Nanobody mutations against a lumazine-binding protein from Oxalobacteraceae

The target, a lumazine-binding protein from Oxalobacteraceae (possibly just one domain of it): MGSEKLAVKDRQEILHIIDNYFQGIWEGDVAVLQSCFHPDTELFGEVRGQPYRKHLADYLDGVAARKSPQAAGEECRMRIVSIDVSHTVAMAKVSVPILGFNYVDYLSLVKLDEGWRIVSKVLSDVPA

The starting nanobody, numbered sequentially along the chain: EVQLVESGGGLVQAGGSLRLSCVASGIDISLHMMAWYRQPPGNERDWVATIGLTWTGYADSVKGRFTVSRDNAKNTLYLQMNSLEPEDTATYYCWDSITDIWGQGTLVTVSS

In silico complex, binder last:
Amino acid sequence: MGSEKLAVKDRQEILHIIDNYFQGIWEGDVAVLQSCFHPDTELFGEVRGQPYRKHLADYLDGVAARKSPQAAGEECRMRIVSIDVSHTVAMAKVSVPILGFNYVDYLSLVKLDEGWRIVSKVLSDVPA
Amino acid sequence: EVQLVESGGGLVQAGGSLRLSCVASGIDISLHMMAWYRQPPGNERDWVATIGLTWTGYADSVKGRFTVSRDNAKNTLYLQMNSLEPEDTATYYCWDSITDIWGQGTLVTVSS
């Protein structure tokens, strides 16, 4: 099996992970979101001028405690900006405009024995 | 080279039904998050529905009346519109979230 065929399969698996990520955010579904991440995932960034840092568990608690975009009646405008795959590591840049924020996420992924997982989320609330 | 082409629009009486199609070429949309939007005359483009791989979302104004679906064998996205109202009159566009490409639209006119 050539490297091009493996790259196509890896890209397809990453697309599934990101689709679940978007579903979990849209619906506020913590179980779906958790399934996308390595348990030791860290979140770093800046939101409205303030440093942002969370462990995965704290991020998921926040999702559970807030009104989901679906429940808020919001437009679903999430999209993938780019995916870059190198062997067993990848980066996905995604746009997540939700709940009055205009998030850009850089998701770092690794290929584990159980499949691809997000291990880092770097984010900012990008001004309009 | 990559194109989305909508069809199935037309004039329909209130209470009627239409099915819109969006045929993709130059890309395989089977793993893409796709959406329908509409632009009423003289207004901004509004989100209608989104379809992911295993999930869908709908604008409140169409929930229960419209259904988004896809046929991967035909590389086609559909919008089934039932119980149409004059307020549904718009040009309907399909959108691919991966390529950020829009179709050119299909006009739906719902008369009283």

All structures and effects here are computed predictions, not experimental measurements.

Candidate 1 is T54R. In CDR2 of the starting nanobody, Thr54 hydrogen-bonds to target Gln23. The predicted effect on binding, judged against the parent (the best design so far), is a large reduction. The nanobody adopts a different pose, with Arg54 lying against target Trp26 and Cys76. A long, charged side chain probably cannot fit where the compact threonine sits.

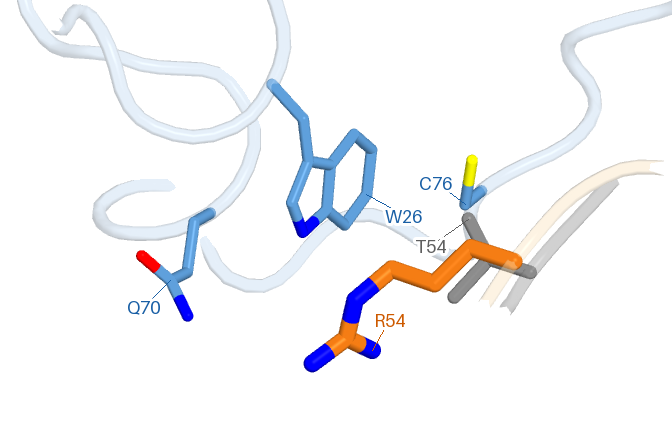
T54R with target Trp26, Gln70 and Cys76, the old binder overlaid on the new pose; close-ups show the old side chain in gray, the new in orange and target residues in blue. The close-ups each come from a single predicted structure, whose polar contacts are dashed; the discussion ignores those that don't recur across predictions.

Candidate 2 is D100N, in CDR3, where Asp100 rests against target Arg79. In this variant, predicted recognition of the target is poorer than in the parent. Asn100 still meets Arg79, while nanobody framework residue Asp46 comes close to the like-charged target Glu75. It is tempting to blame the charge lost beside an arginine, but these contacts do not establish the cause.

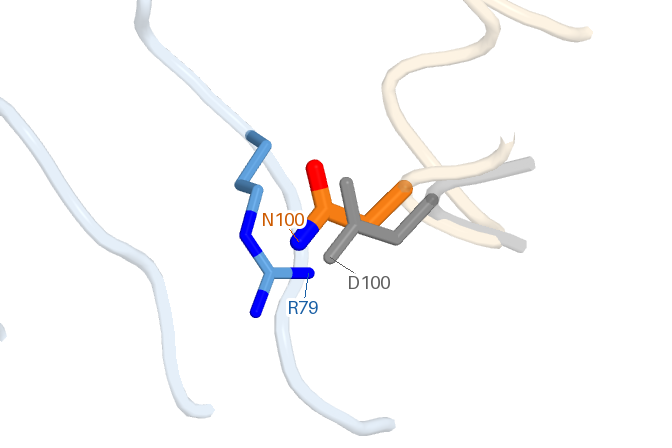
D100N beside target Arg79.

Candidate 3, T54L, replaces the threonine that hydrogen-bonds to target Gln23 with a larger, nonpolar residue. Evaluated for predicted binding, it comes out unfavorable. The pose shifts, and Leu54 only grazes target Asp19 and Gln23. The likely trouble is that leucine gives up a polar interaction and finds little to pack against in this hydrophilic spot.

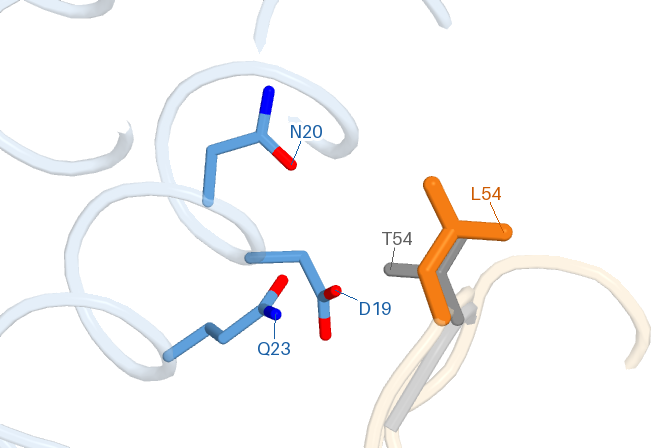
T54L with target Asp19, Asn20 and Gln23.

Candidate 4 is L53F. Leu53, in CDR2, packs against His16 and Asp19 on a target helix, and its backbone hydrogen-bonds to Asp19. The modelled effect on binding is a large drop from the parent. No reliable pose emerges, so there are no new contacts to inspect. A rigid ring may be the wrong shape for a space that accepts a branched aliphatic chain.

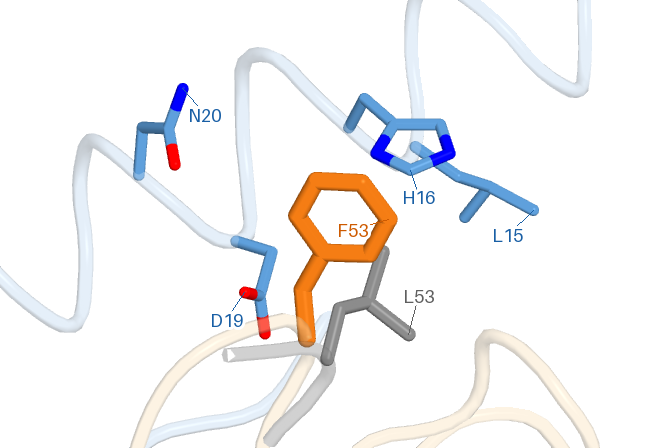
L53F overlaid on the parent's pose, with target Leu15, His16, Asp19 and Asn20.

Candidate 5 is W55Y. Trp55, also in CDR2, hydrogen-bonds to target Asp19 and lies against Phe22, Gln23, Trp26 and Cys76. With tyrosine there, recognition is predicted to be far poorer than in the parent. The complex cannot be modelled with confidence. Although tyrosine is aromatic and can donate a hydrogen bond, it presumably cannot match the indole's breadth or the placement of its NH.

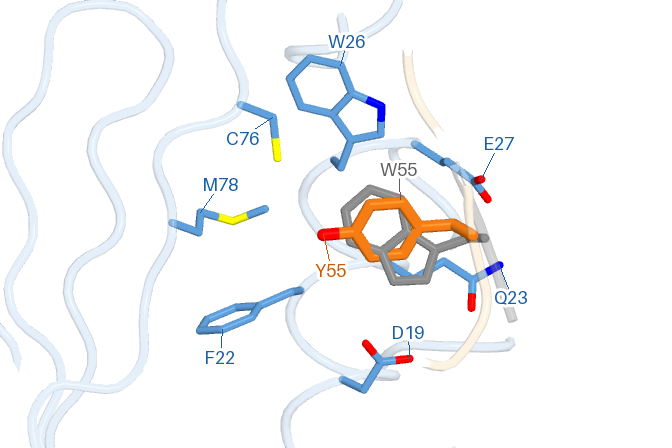
W55Y overlaid on the parent's pose, with target residues including Asp19, Phe22, Gln23 and Trp26.

Candidate 6, D100W, puts tryptophan in place of the aspartate that contacts target Arg79. The computed call on binding is strongly unfavorable, and the variant has no dependable placement on the target. Tryptophan can stack well with arginine, but this position may simply lack room for it.

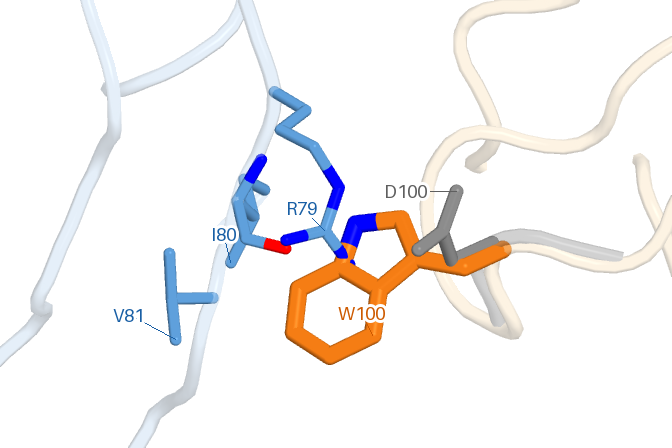
D100W overlaid on the parent's pose, with target Arg79, Ile80 and Val81.

Candidate 7 is S97G. Ser97 is another CDR3 residue that leans on target Arg79. Against the parent, the expected effect on binding is a large loss, with no trustworthy pose. Glycine removes the side chain and frees the backbone, so it could both cost the contact and loosen the loop.

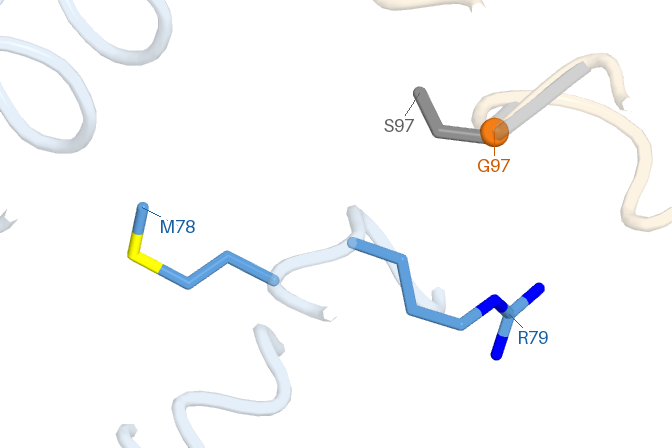
S97G overlaid on the parent's pose, with target Met78 and Arg79.

Candidate 8 is G52E, at a CDR2 glycine that only brushes target Asp19. Predicted recognition is much weaker than the parent's, and the binding mode becomes uncertain. Glutamate would add bulk and a negative charge near an aspartate. Either could be responsible, as could a need for glycine in the loop's shape.

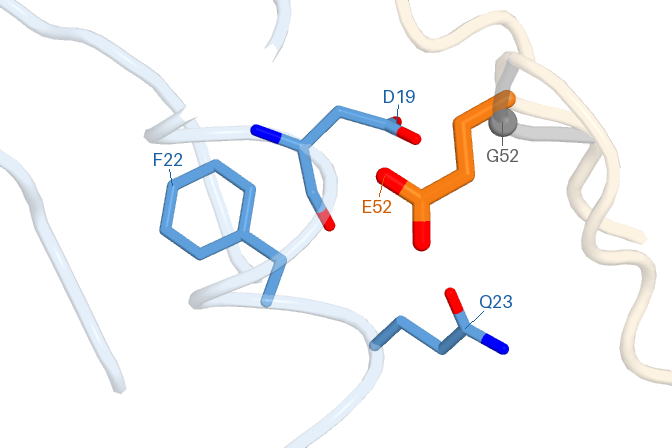
G52E overlaid on the parent's pose, with target Asp19, Phe22 and Gln23.

Candidate 9 is G57A. Gly57, in CDR2, makes only marginal contact with target Trp26. The computed verdict on binding is favorable, and this variant becomes the parent. Ala57 now packs against Trp26, suggesting that its methyl group fills a small gap beside the ring. Nanobody Asp46 again approaches target Glu75, so that pairing of like charges does not rule out a gain.

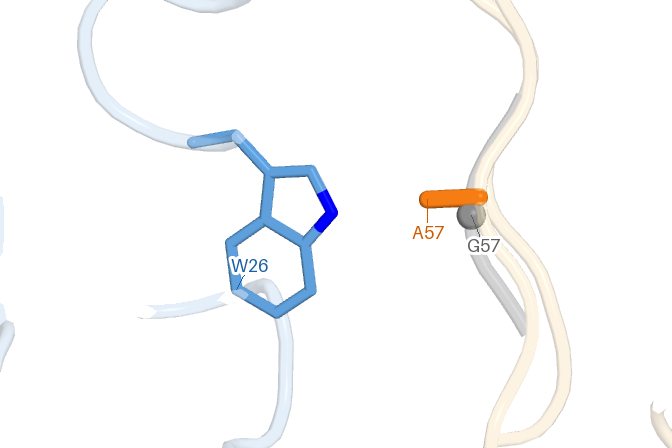
G57A beside target Trp26.

Candidate 10 is W55T, made on the G57A parent. It removes the indole that bonds to target Asp19 and contacts Phe22, Gln23, Trp26 and Cys76. The predicted effect on binding is a steep decline, and no convincing pose is found. Threonine is probably much too short to cover that surface or reach Asp19.

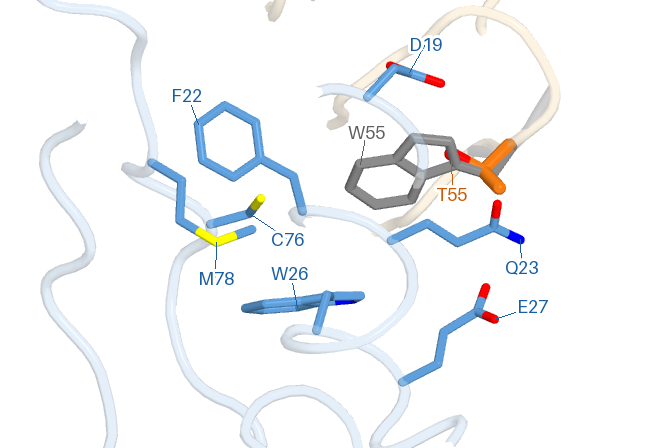
W55T overlaid on the parent's pose, with target residues including Asp19, Phe22, Trp26 and Cys76.

Candidate 11 is I98F. Ile98, in CDR3, sits against Ile80 on a target strand. The variant is expected to recognize the target less well than the parent does. Phe98 still contacts Ile80 but picks up no new partner. The site seems to gain nothing from extra hydrophobic bulk, which may keep the loop from settling close.

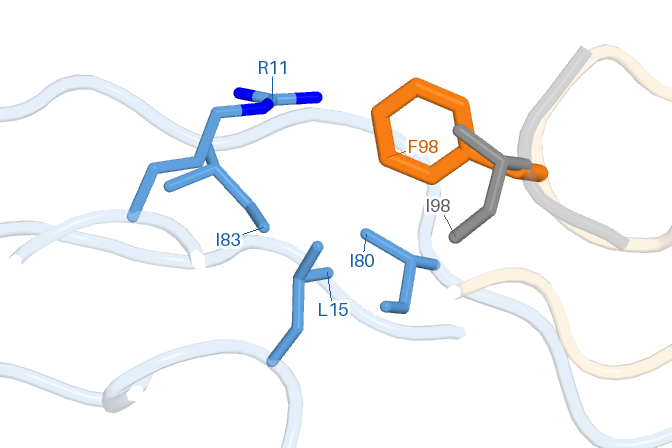
I98F with target Arg11, Leu15, Ile80 and Ile83.

Candidate 12, A57D, changes the alanine that now packs against target Trp26. For predicted binding, the call is very unfavorable, and the nanobody can no longer be placed with confidence. A carboxylate is costly to strip of water, and it is likely a poor substitute for a methyl group pressed against an aromatic ring.

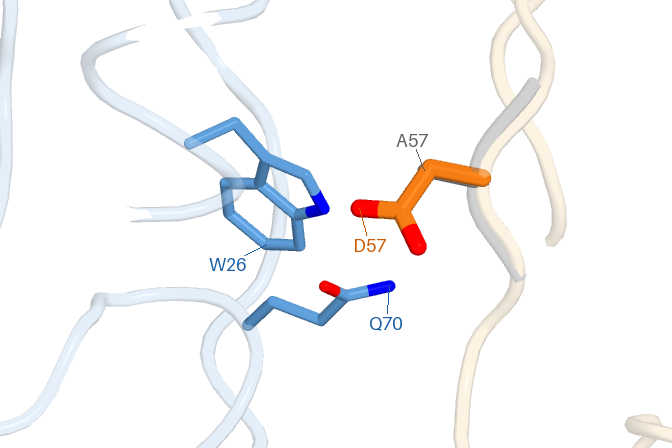
A57D overlaid on the parent's pose, with target Trp26 and Gln70.

Candidate 13 is L53H, at the leucine that contacts target His16 and Asp19. Judged against the parent, modelled binding falls sharply. His53 keeps both contacts and the backbone hydrogen bond to Asp19, although nanobody Leu31, in CDR1, loses its contact with target His16. So little changes that the size of the drop is hard to explain, but as with phenylalanine, a flat ring may fit poorly.

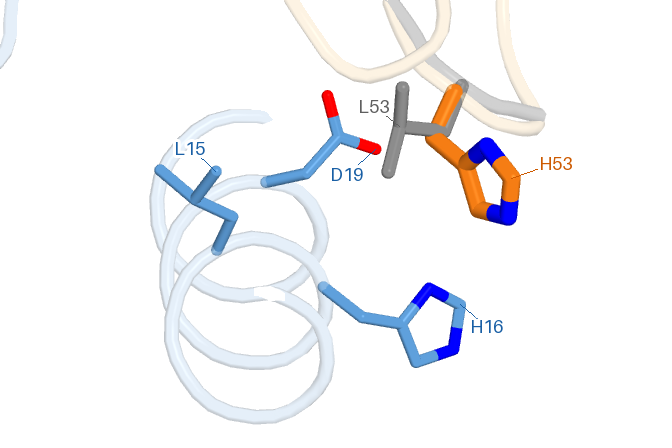
L53H with target Leu15, His16 and Asp19.

Candidate 14 is T54N, again replacing the threonine that hydrogen-bonds to target Gln23. Predicted recognition is improved over the parent, and the new parent is G57A+T54N. Asn54 only skims target His16, Asp19, Asn20 and Gln23. The hydrogen bond is gone, as is the contact between nanobody Leu31 and target His16, so the contacts do not explain the gain. A small polar residue may just suit these surroundings better than arginine or leucine does.

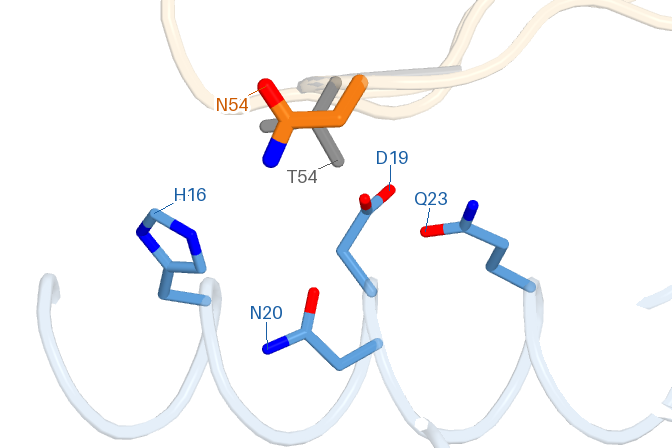
T54N with target His16, Asp19, Asn20 and Gln23.

Candidate 15, W55Q, swaps glutamine for the tryptophan that bonds to target Asp19 and covers the patch around Phe22 and Trp26. Its predicted effect on binding is rated highly unfavorable, with no credible pose. Glutamine offers an NH donor but no broad ring. Taken with tyrosine and threonine, this suggests that the site needs the whole indole.

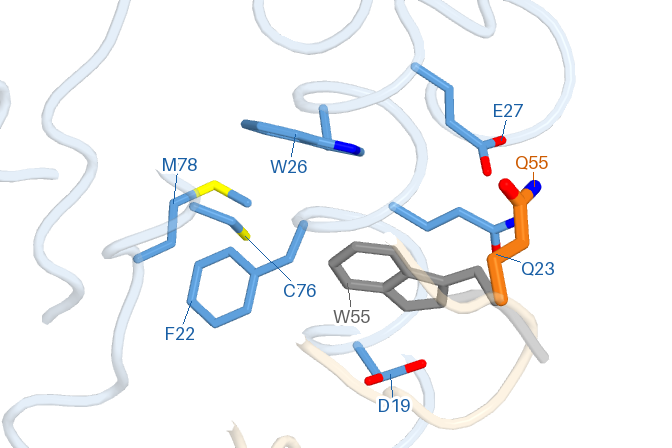
W55Q overlaid on the parent's pose, with target residues including Asp19, Phe22, Gln23 and Trp26.

Candidate 16 is L53Y, another change to the leucine lying on target His16 and Asp19. The computed effect, relative to the parent, is a large reduction in binding. Tyr53 retains those contacts and the backbone hydrogen bond, so they do not reveal the cause. Phenylalanine, histidine and tyrosine differ in polarity yet all fare badly, which points to ring shape as the shared problem.

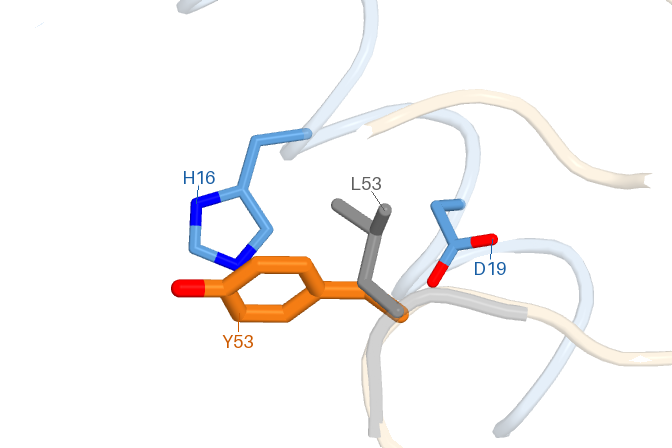
L53Y with target His16 and Asp19.

Candidate 17 is D100T. In the current parent, Asp100 is only in light contact with target Arg79. Predicted recognition is about equal to the parent's, and the mutation is not kept. Thr100 touches Arg79 just as lightly. A negative charge therefore seems dispensable here, at least in this background, which cautions against reading the D100N result as purely electrostatic.

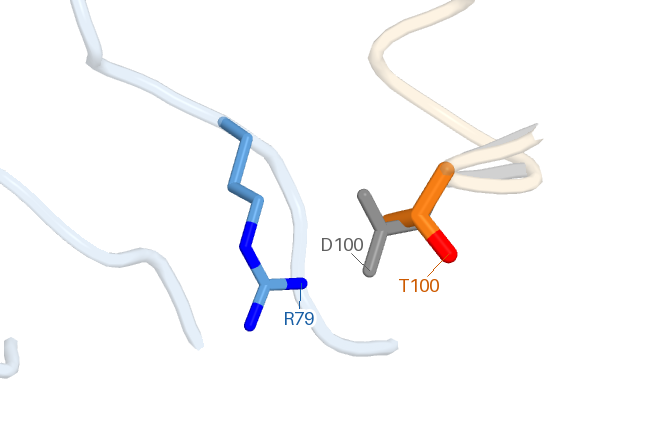
D100T beside target Arg79.

Candidate 18, I98V, trims a carbon from the isoleucine that packs against target Ile80. The call on modelled binding is favorable, making G57A+T54N+I98V the parent. Val98 packs against target Leu15 instead, and neighboring nanobody Ser97 gains a backbone-to-backbone hydrogen bond with target Ile80. The smaller side chain plausibly lets CDR3 settle closer to the strand, which also fits the loss seen with phenylalanine.

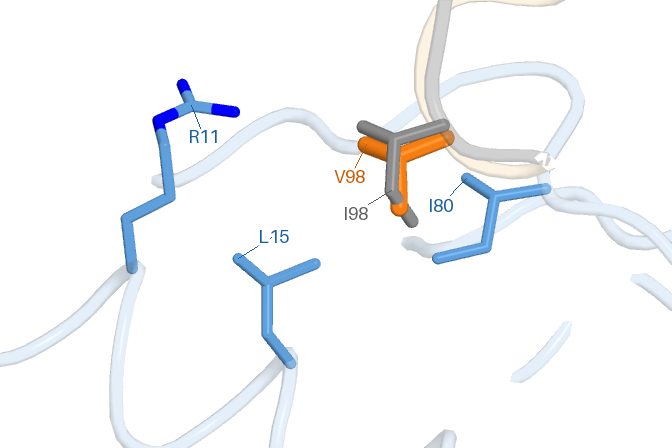
I98V with target Arg11, Leu15 and Ile80.

Candidate 19 is A57N, at the alanine resting on target Trp26. Judged against the parent, the predicted effect on binding is a large decrease. Asn57 still contacts Trp26 and also reaches target Gln70, so an added contact need not help. Since neutral asparagine and charged aspartate both do badly, size or polarity is a likelier cause than charge alone.

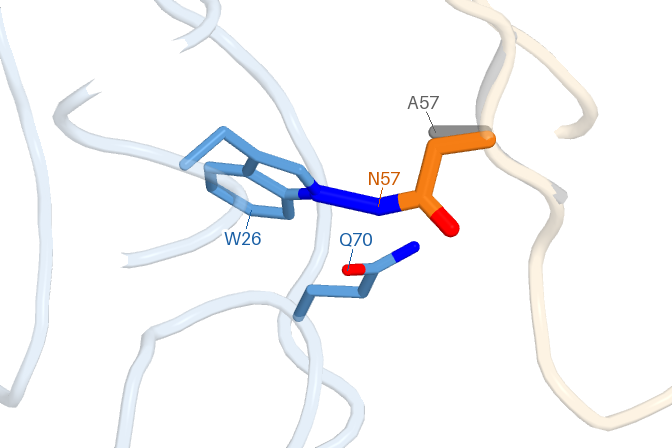
A57N with target Trp26 and Gln70.

The best design overall is candidate 18, which carries T54N+G57A+I98V. It has a confidently modelled interface and is predicted to bind far better than the starting nanobody.

Its sequence: EVQLVESGGGLVQAGGSLRLSCVASGIDISLHMMAWYRQPPGNERDWVATIGLNWTAYADSVKGRFTVSRDNAKNTLYLQMNSLEPEDTATYYCWDSVTDIWGQGTLVTVSS

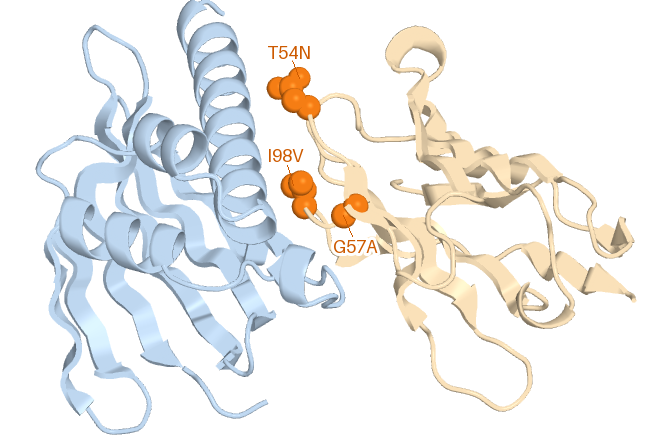
The final complex, with the target in pale blue, the nanobody in pale orange and the side chains that differ from the start as orange spheres.

On the target's helical face, the predictions favor keeping nanobody Trp55, which bonds to target Asp19 and covers Phe22, Gln23, Trp26 and Cys76, and Leu53, which lies against target His16 and Asp19. Nearby, they favor glycine over glutamate at nanobody position 52, a small polar residue such as asparagine at 54, and alanine at 57 to meet target Trp26.

Along the target strand, the predictions favor Ser97 against target Arg79, with its backbone bonded to Ile80, and a compact hydrophobic valine at 98 against target Leu15. Position 100 appears to accept aspartate or threonine, though not every small residue works. Nanobody Leu31, Met33, Trp47, Thr50 and Trp95 also contact the target, but none is mutated here, so their preferences remain open.

The changes to avoid, by these predictions, are the smaller replacements for Trp55, aromatic rings at 53, 98 or 100, arginine or leucine at 54, aspartate or asparagine at 57, asparagine at 100 and glycine at 97. This surface appears to reward close fit from modest side chains around a well-placed tryptophan more than it rewards added bulk.